The target is a flagellar brake protein from Clostridium, with the sequence: MAKTNLKINTKIELMTEDGLFKSVVQDIQDGLMYINIPIGMEGPLPLQVGKTIDFNYFVEKVGYFNCSSRVLKKVNENNIPMYMVTLPKDEIKIQRRNFVRVETIEHAFYSILEEEKWKRAIMLDLSGGGMRIKINEEIELGKKLRVNIIQDDEKIQILGEIIRLESTEGLVKDERIYGVSFDDMNEFKRDKIIKKVFALIQKQRRLV

The starting design is an 80-residue minibinder, with the sequence: SAEERNRQAVESTGRALDPLEPIRGRLRARAAKGRLSPGDAAANRADRKLLRRVAFATYKELRSLGFQYNAKVFMHVYSN

Predicted complex (target, then binder):
Amino acid sequence: MAKTNLKINTKIELMTEDGLFKSVVQDIQDGLMYINIPIGMEGPLPLQVGKTIDFNYFVEKVGYFNCSSRVLKKVNENNIPMYMVTLPKDEIKIQRRNFVRVETIEHAFYSILEEEKWKRAIMLDLSGGGMRIKINEEIELGKKLRVNIIQDDEKIQILGEIIRLESTEGLVKDERIYGVSFDDMNEFKRDKIIKKVFALIQKQRRLV
Amino acid sequence: SAEERNRQAVESTGRALDPLEPIRGRLRARAAKGRLSPGDAAANRADRKLLRRVAFATYKELRSLGFQYNAKVFMHVYSN
């Protein structure tokens, strides 16, 4: 018995070494799934019979999932070419906010929301969803702040909230380390933060 | 543990991304010429395909460790 959330009209994304391709589930019958020819930035992706395709899909109010199918046959329905593939037997639910976190030591600047003064901080780690900062003042948990970090001479301004105070053991007087959770943001800004994280990973490897 | 998975993700990401800078360096060097030969255009196309392959490998590695990103955004980031 299949344990997936796939249904007719589900949009799927194929992640391949040739790029990202999109398709749609047109029909599901007798343990088989029929999908459109995948289309990417450079045009259609011909699938090879016998190959396994790896894809993701989203179901509103349920989640984002990964599964795979084996390509069984290319078929035509009403002069519309499709692939007949196996219906996946299981799926993995994707945690879209599980971000890689990189440790670093970089200058940053912060301003408590509704204040106009920017103050210096040291960024101690960064992920797509948050950061740790070292600062020289006490800030109440739950306080909103703006943080500026730099990537390729471009400032990235991030709204966030103080959610955690770490132990002050081993710190200089008046230093505090806070965990900051980033507010919801558009995907373009999140992309910049993720680029920074991976750039830091690359930089640290080159310094070895 | 979550810390161990993250450490593995950082190391795996770094290894997968190691080829990225040489590829980007070649693309930048050819762009600096101003005029691209047909051979340069073919080399650019090949190098952009390699960038996509690096992105794909990195995405799959992170997914195997429980770190899932928006696939469209991730691939776009690394195809430059």

The site has a helical side and a side made of strands and loops. Binder helix 1 lies against target F198 and I201 and forms salt bridges with target R205. Helix 2 crosses target M15 and faces the target's acidic E17, E42 and D54, while the following loop and helix 3 meet target N98, F99, V100 and I194. All structures and binding outcomes here are computed predictions, untested by experiment. Every replacement is in the binder and is made on the running best.

The first design combines F56Y, in helix 2 against target M15, T16 and E17, with Q68D, in helix 3 against target I94. Predicted binding is improved, and both replacements are carried forward. Y56 keeps the same partners, D68 forms a backbone hydrogen bond with target N98, and the binder shifts so that its K72 pairs with target E187. Better seating of helix 3 may be responsible, but neither replacement can be credited alone.

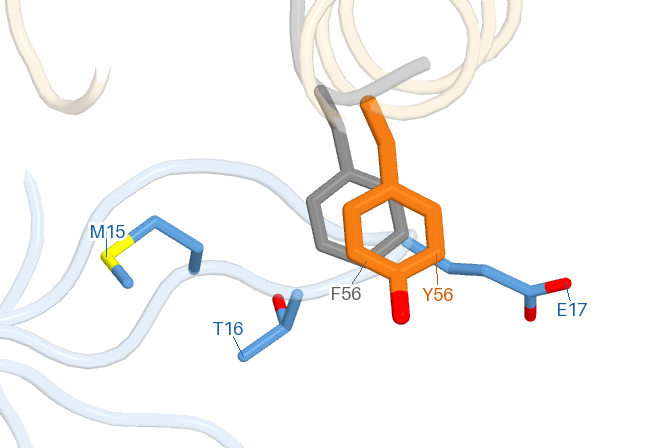
F56Y beside target M15, T16 and E17, with the old side chain gray, the new one orange and target residues blue. These views use one predicted model apiece and draw its polar contacts as dashes; the discussion ignores those that don't recur across predictions.

Y69K and A71Y alter helix 3, where Y69 rests on target F99 and I194, and A71 on target L20. This design is predicted to bind more weakly. K69 makes a salt bridge with target E187, and Y71 meets target V100 and F198 as the binder moves. The new contacts may not repay the lost aromatic packing at position 69, though added bulk at 71 could also be the cause.

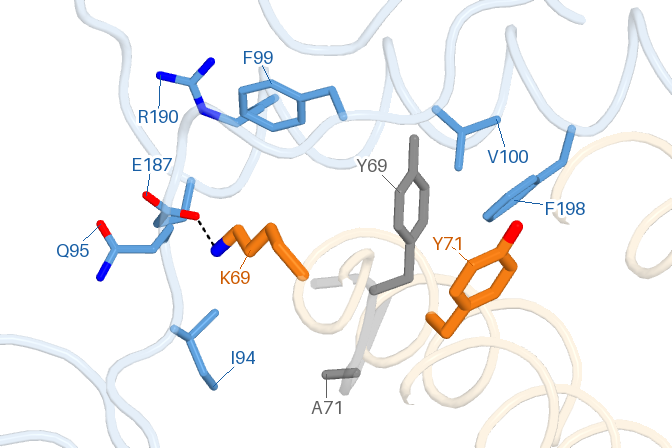
Y69K and A71Y among target residues including F99, V100, E187 and F198.

N6Q lengthens a helix 1 amide that lies against target R101 and hydrogen-bonds to its backbone. Predicted affinity falls sharply. Q6 retains R101 and also reaches target F99 and V100, while binder R52 and K72 lose some distant contacts. These changes do not readily explain so large a loss.

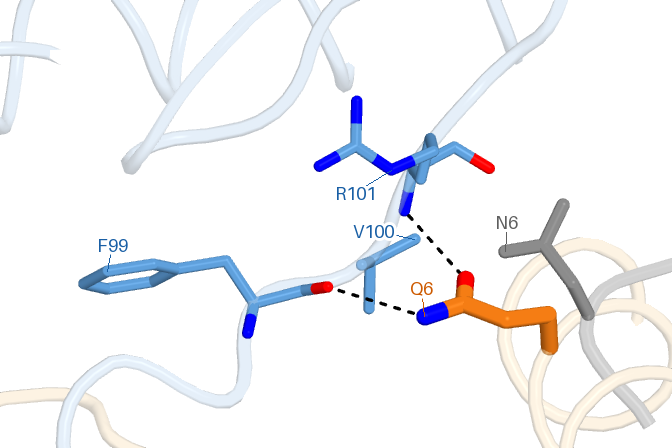
N6Q beside target F99, V100 and R101.

A9L and L20Y change helix 1 residues that only graze target V100 and Q202, respectively. Predicted binding is essentially unchanged, and the running best stands. L9 settles against V100, Y20 finds no lasting partner, and binder G66 loses its hydrogen bond to target N98. Gains and losses in the shifted complex may cancel.

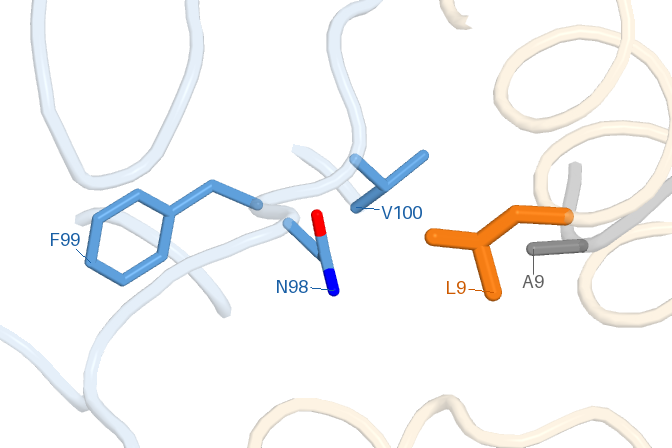
A9L beside target N98, F99 and V100.

Y78F removes the hydroxyl from a helix 3 tyrosine that touches target M41 and hydrogen-bonds to the backbone of target L20. Predicted affinity holds about level, so the replacement is not kept. The binder shifts and F78 lies against target F198, suggesting that another nonpolar contact can compensate.

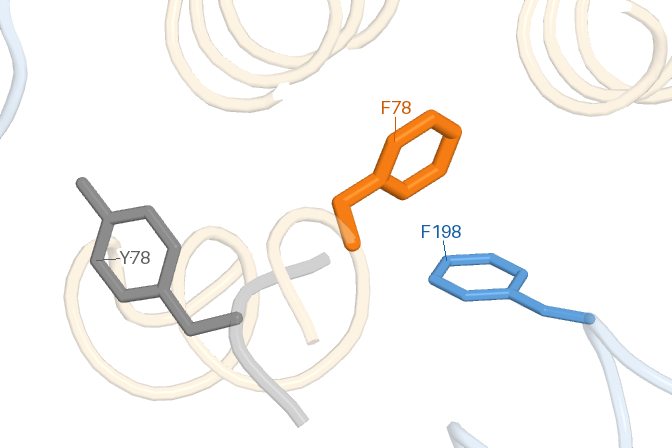
Y78F beside target F198, with the old binder laid onto the new pose.

G66Y adds a side chain to the loop glycine whose backbone bonds to target N98, and M75L changes a helix 3 residue with no stable target partner. Predicted binding is greatly reduced, and the binder can no longer be placed reliably. Glycine allows backbone angles that other residues resist, which the loop may need, although M75L cannot be excluded.

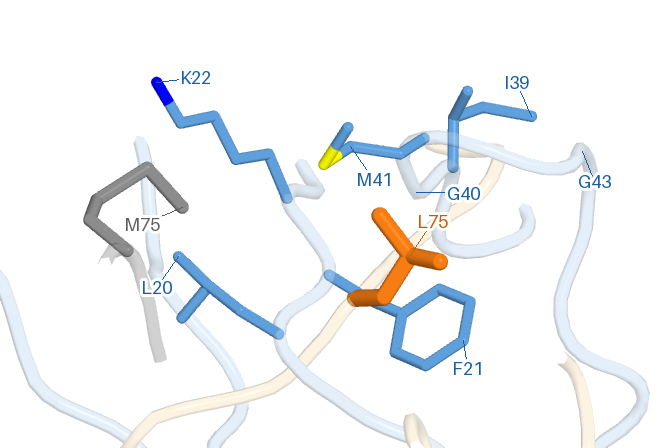
M75L near target L20, K22 and M41, with the variant laid onto the earlier design's pose.

R53E reverses a helix 2 charge that brushes target E17, while G66A puts a methyl group on the same loop glycine. The pair is predicted to weaken binding severely, leaving no dependable model of the complex. A second loss involving G66 supports a need for glycine, but repulsion between binder E53 and target E17 and D18 is also plausible.

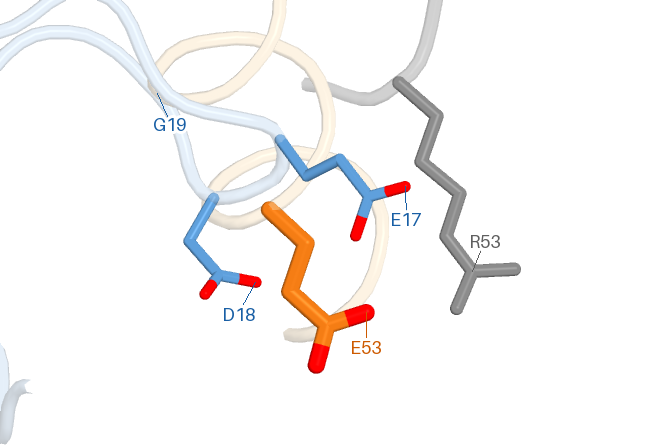
R53E near target E17, D18 and G19, overlaid on the earlier design's pose.

V10T introduces a hydroxyl where helix 1 meets target I201, and Y78L removes the ring that contacts target L20 and M41. There is no appreciable change in predicted binding, and neither is retained. T10 still meets I201, probably because threonine has valine's branched shape. L78 has no persistent partner, so the tyrosine's contacts again appear dispensable.

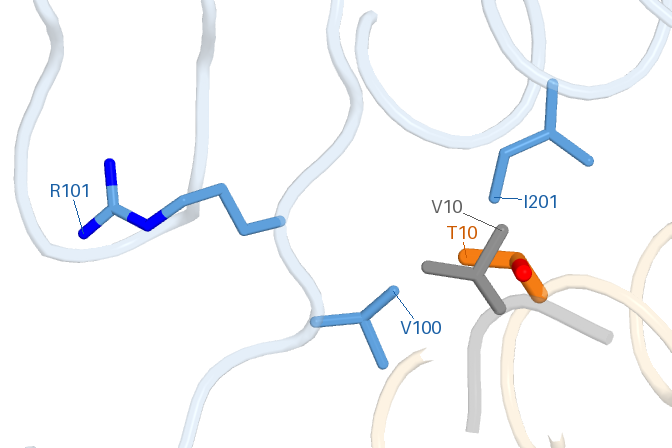
V10T with target V100, R101 and I201.

E11A truncates a helix 1 glutamate that, in the running best, only skims target R205. The design is predicted to bind much more weakly. A11 stays marginally in contact, while the binder shifts and its K72 leaves target D191 and I194. The glutamate may help orient helix 1, but its direct contacts do not account for the effect.

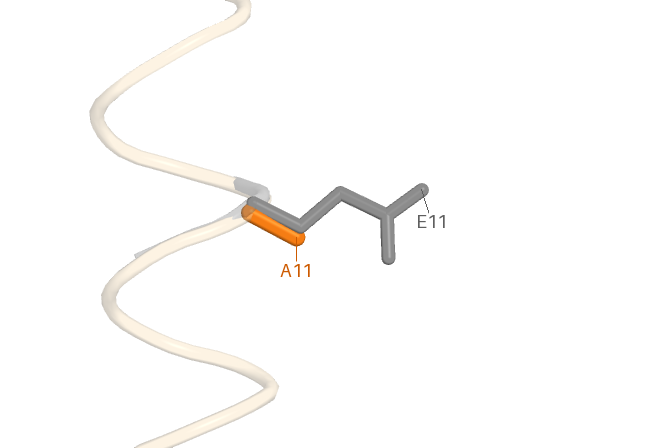
E11A, with no target residue close enough to be drawn.

Y78K puts a charged side chain in place of the tyrosine beside target L20 and M41. Predicted binding is reduced. K78 makes no sustained contact, and binder K72 loses its salt bridge with target D191. Since phenylalanine and leucine are tolerated, position 78 seems to prefer nonpolar character to any particular contact.

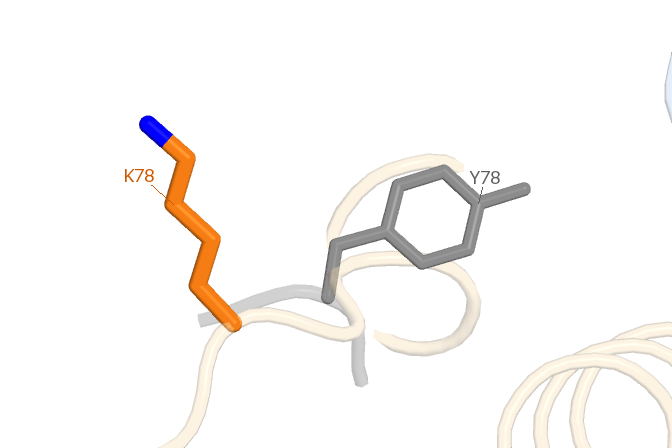
Y78K, with the old binder laid onto the new pose and no target residue near enough to draw.

R15L and L20M replace helix 1 residues at the fringes of target R205 and Q202, respectively. Predicted affinity falls steeply, and no trustworthy bound arrangement emerges. Such slight contacts do not explain the result. Trading a charged residue for leucine may disturb the binder itself, though the two replacements are not separated.

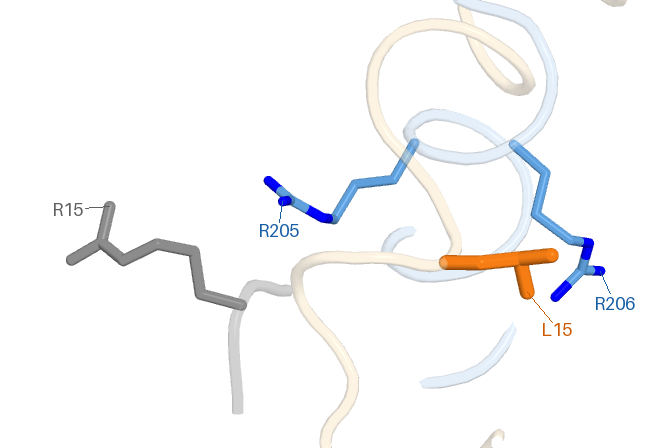
R15L near target R205 and R206, superposed on the earlier design's pose.

K72F removes a helix 3 lysine that pairs with target E187 and D191 and touches target I194. With it comes Y78L, at the tyrosine next to target L20 and M41. Predicted binding stays much the same, and the running best remains. F72 lies against target Y64, L78 has no regular partner, and binder Y69 gains a hydrogen bond to target D191. The lysine's salt bridges thus seem replaceable.

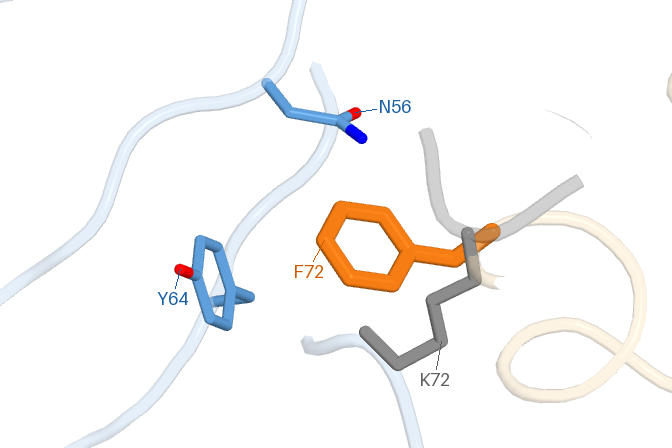
K72F beside target N56 and Y64, with the old binder laid onto the new pose.

Y59N shortens a helix 2 residue that covers target M15 and hydrogen-bonds to target D54. This single replacement is predicted to weaken binding greatly, and the binder's position becomes uncertain. Tyrosine offers a ring to the methionine and a hydroxyl to the carboxylate, and asparagine is probably too short and polar to serve both.

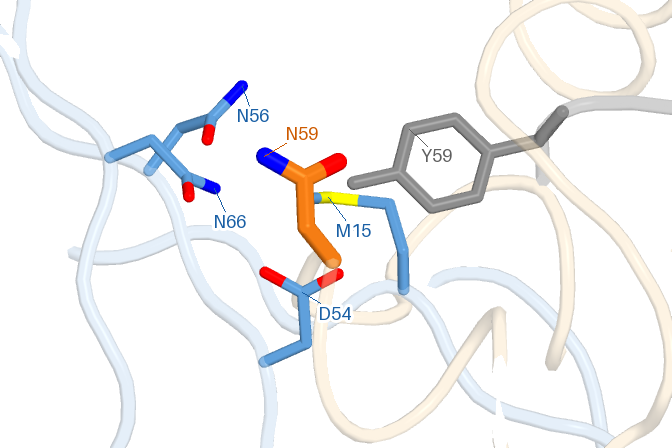
Y59N near target M15, D54, N56 and N66, overlaid on the earlier design's pose.

L62R places a long, charged side chain where a helix 2 leucine contacts target F198. A large fall in predicted affinity follows, with no reliable placement of the binder. The likely difficulty is fitting and burying a guanidinium group in a space suited to a compact hydrocarbon.

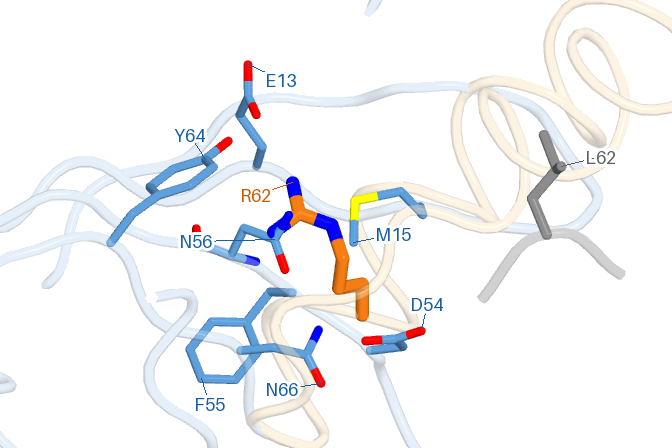
L62R near target M15, D54, N56 and Y64, superposed on the earlier design's pose.

E11P changes the glutamate at the edge of target R205, and L17K changes a leucine resting on target F198 and Q202. The design is predicted to bind far more weakly, and its contacts cannot be assigned with confidence. Proline may distort helix 1, and lysine brings charge to an aromatic surface, so either could suffice.

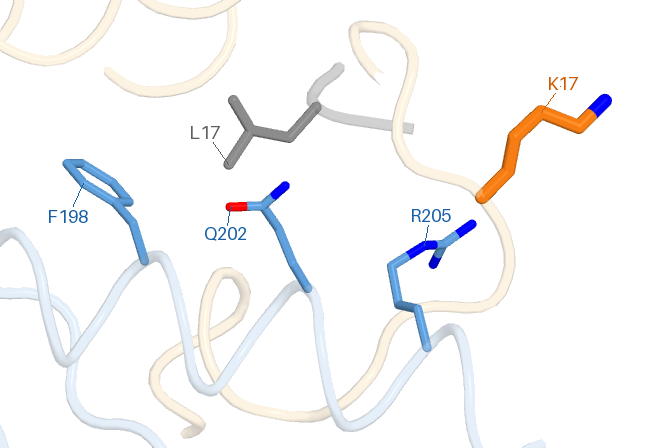
L17K near target F198, Q202 and R205, overlaid on the earlier design's pose.

R52A removes a helix 2 arginine that forms a salt bridge with target E42, lies along target D18 and G19, and bonds to the backbone of that aspartate. Predicted affinity rises, and this design becomes the running best. A52 still touches target D18, and binder Y69 gains contact with target E187. The contacts alone do not explain the gain. Alanine favors helices, and the arginine's interactions may not have repaid the cost of ordering and desolvating it.

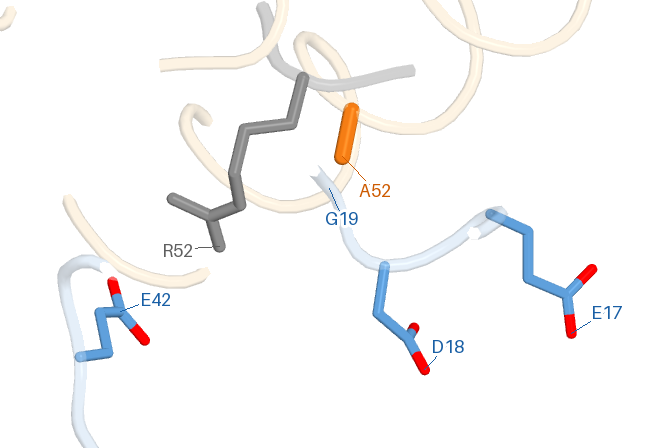
R52A with target E17, D18, G19 and E42.

E11Q neutralizes the glutamate, which now forms a salt bridge with target R205, and N70Q extends a helix 3 amide bonded to the backbone of target V100. Predicted binding is about the same, and neither is adopted. Q11 loses the bridge, whereas Q70 keeps its bond and also reaches target I194 and F198. These effects may offset each other, or a long polar side chain may be enough at position 11.

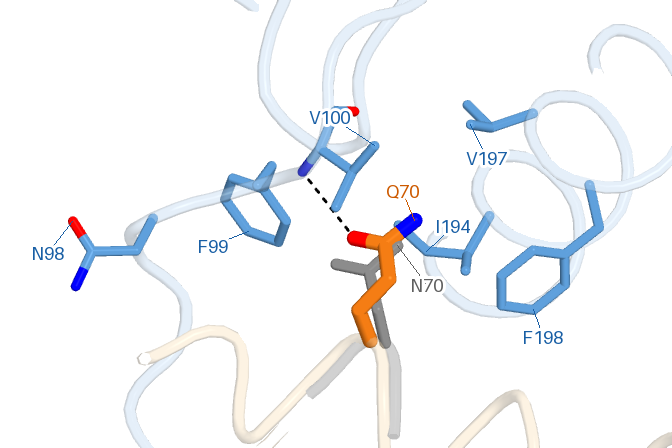
N70Q among target residues including V100, I194 and F198.

K72I replaces the lysine, which in this running best touches target Y64 and pairs with target D191. Predicted affinity scarcely moves, and the lysine stays. I72 lies against target Y64 and I94, while binder R63 loses its bonds to target D54 and N66. As with phenylalanine, nonpolar packing appears able to substitute for charge pairing here.

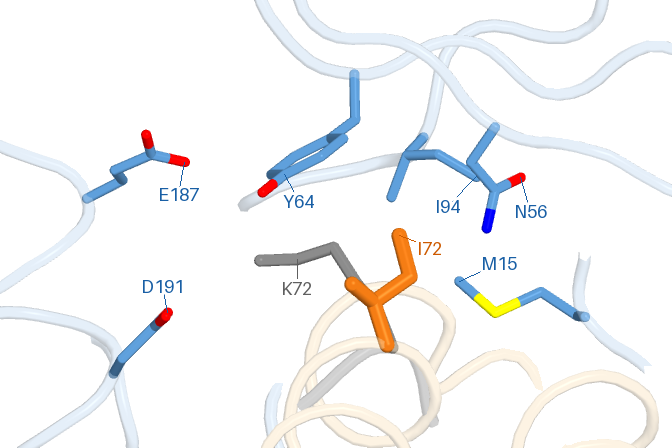
K72I among target residues including Y64, I94 and D191.

The best design overall carries R52A, F56Y and Q68D and is predicted to bind much more tightly than the start, with a confidently modelled interface. Its sequence is: SAEERNRQAVESTGRALDPLEPIRGRLRARAAKGRLSPGDAAANRADRKLLARVAYATYKELRSLGFDYNAKVFMHVYSN

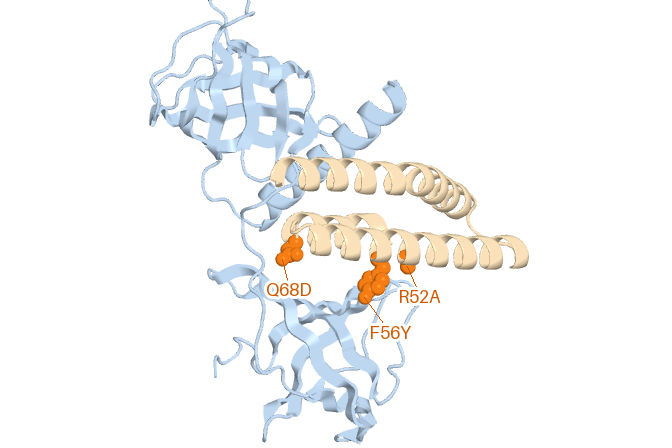
The final complex, with the target pale blue, the binder pale orange and side chains that differ from the start as orange spheres.

The predictions favor a binder that covers the target's nonpolar patches and places polar bonds around them. Binder V10, T13, L17, V73 and F74 cover the surface around target F198 and I201, while binder F67 and Y69 bring rings to target F99. Against target M15, the favored side chains are aromatic ones at binder positions 56 and 59, with the clearest evidence for Y59, which also bonds to target D54. Single replacements further favor a short amide at position 6, facing the backbone of target R101, glutamate over alanine at 11, leucine over arginine at 62, and alanine over arginine at 52.

Position 72 accepts lysine or a nonpolar residue, and position 78 accepts several hydrophobic side chains, with little change in predicted binding. The predictions argue against positive charge at 62 and 78. Less certainly, because the evidence comes from paired replacements, they also argue against lysine at 17 or 69, proline in helix 1, and the loss of binder G66 or R15.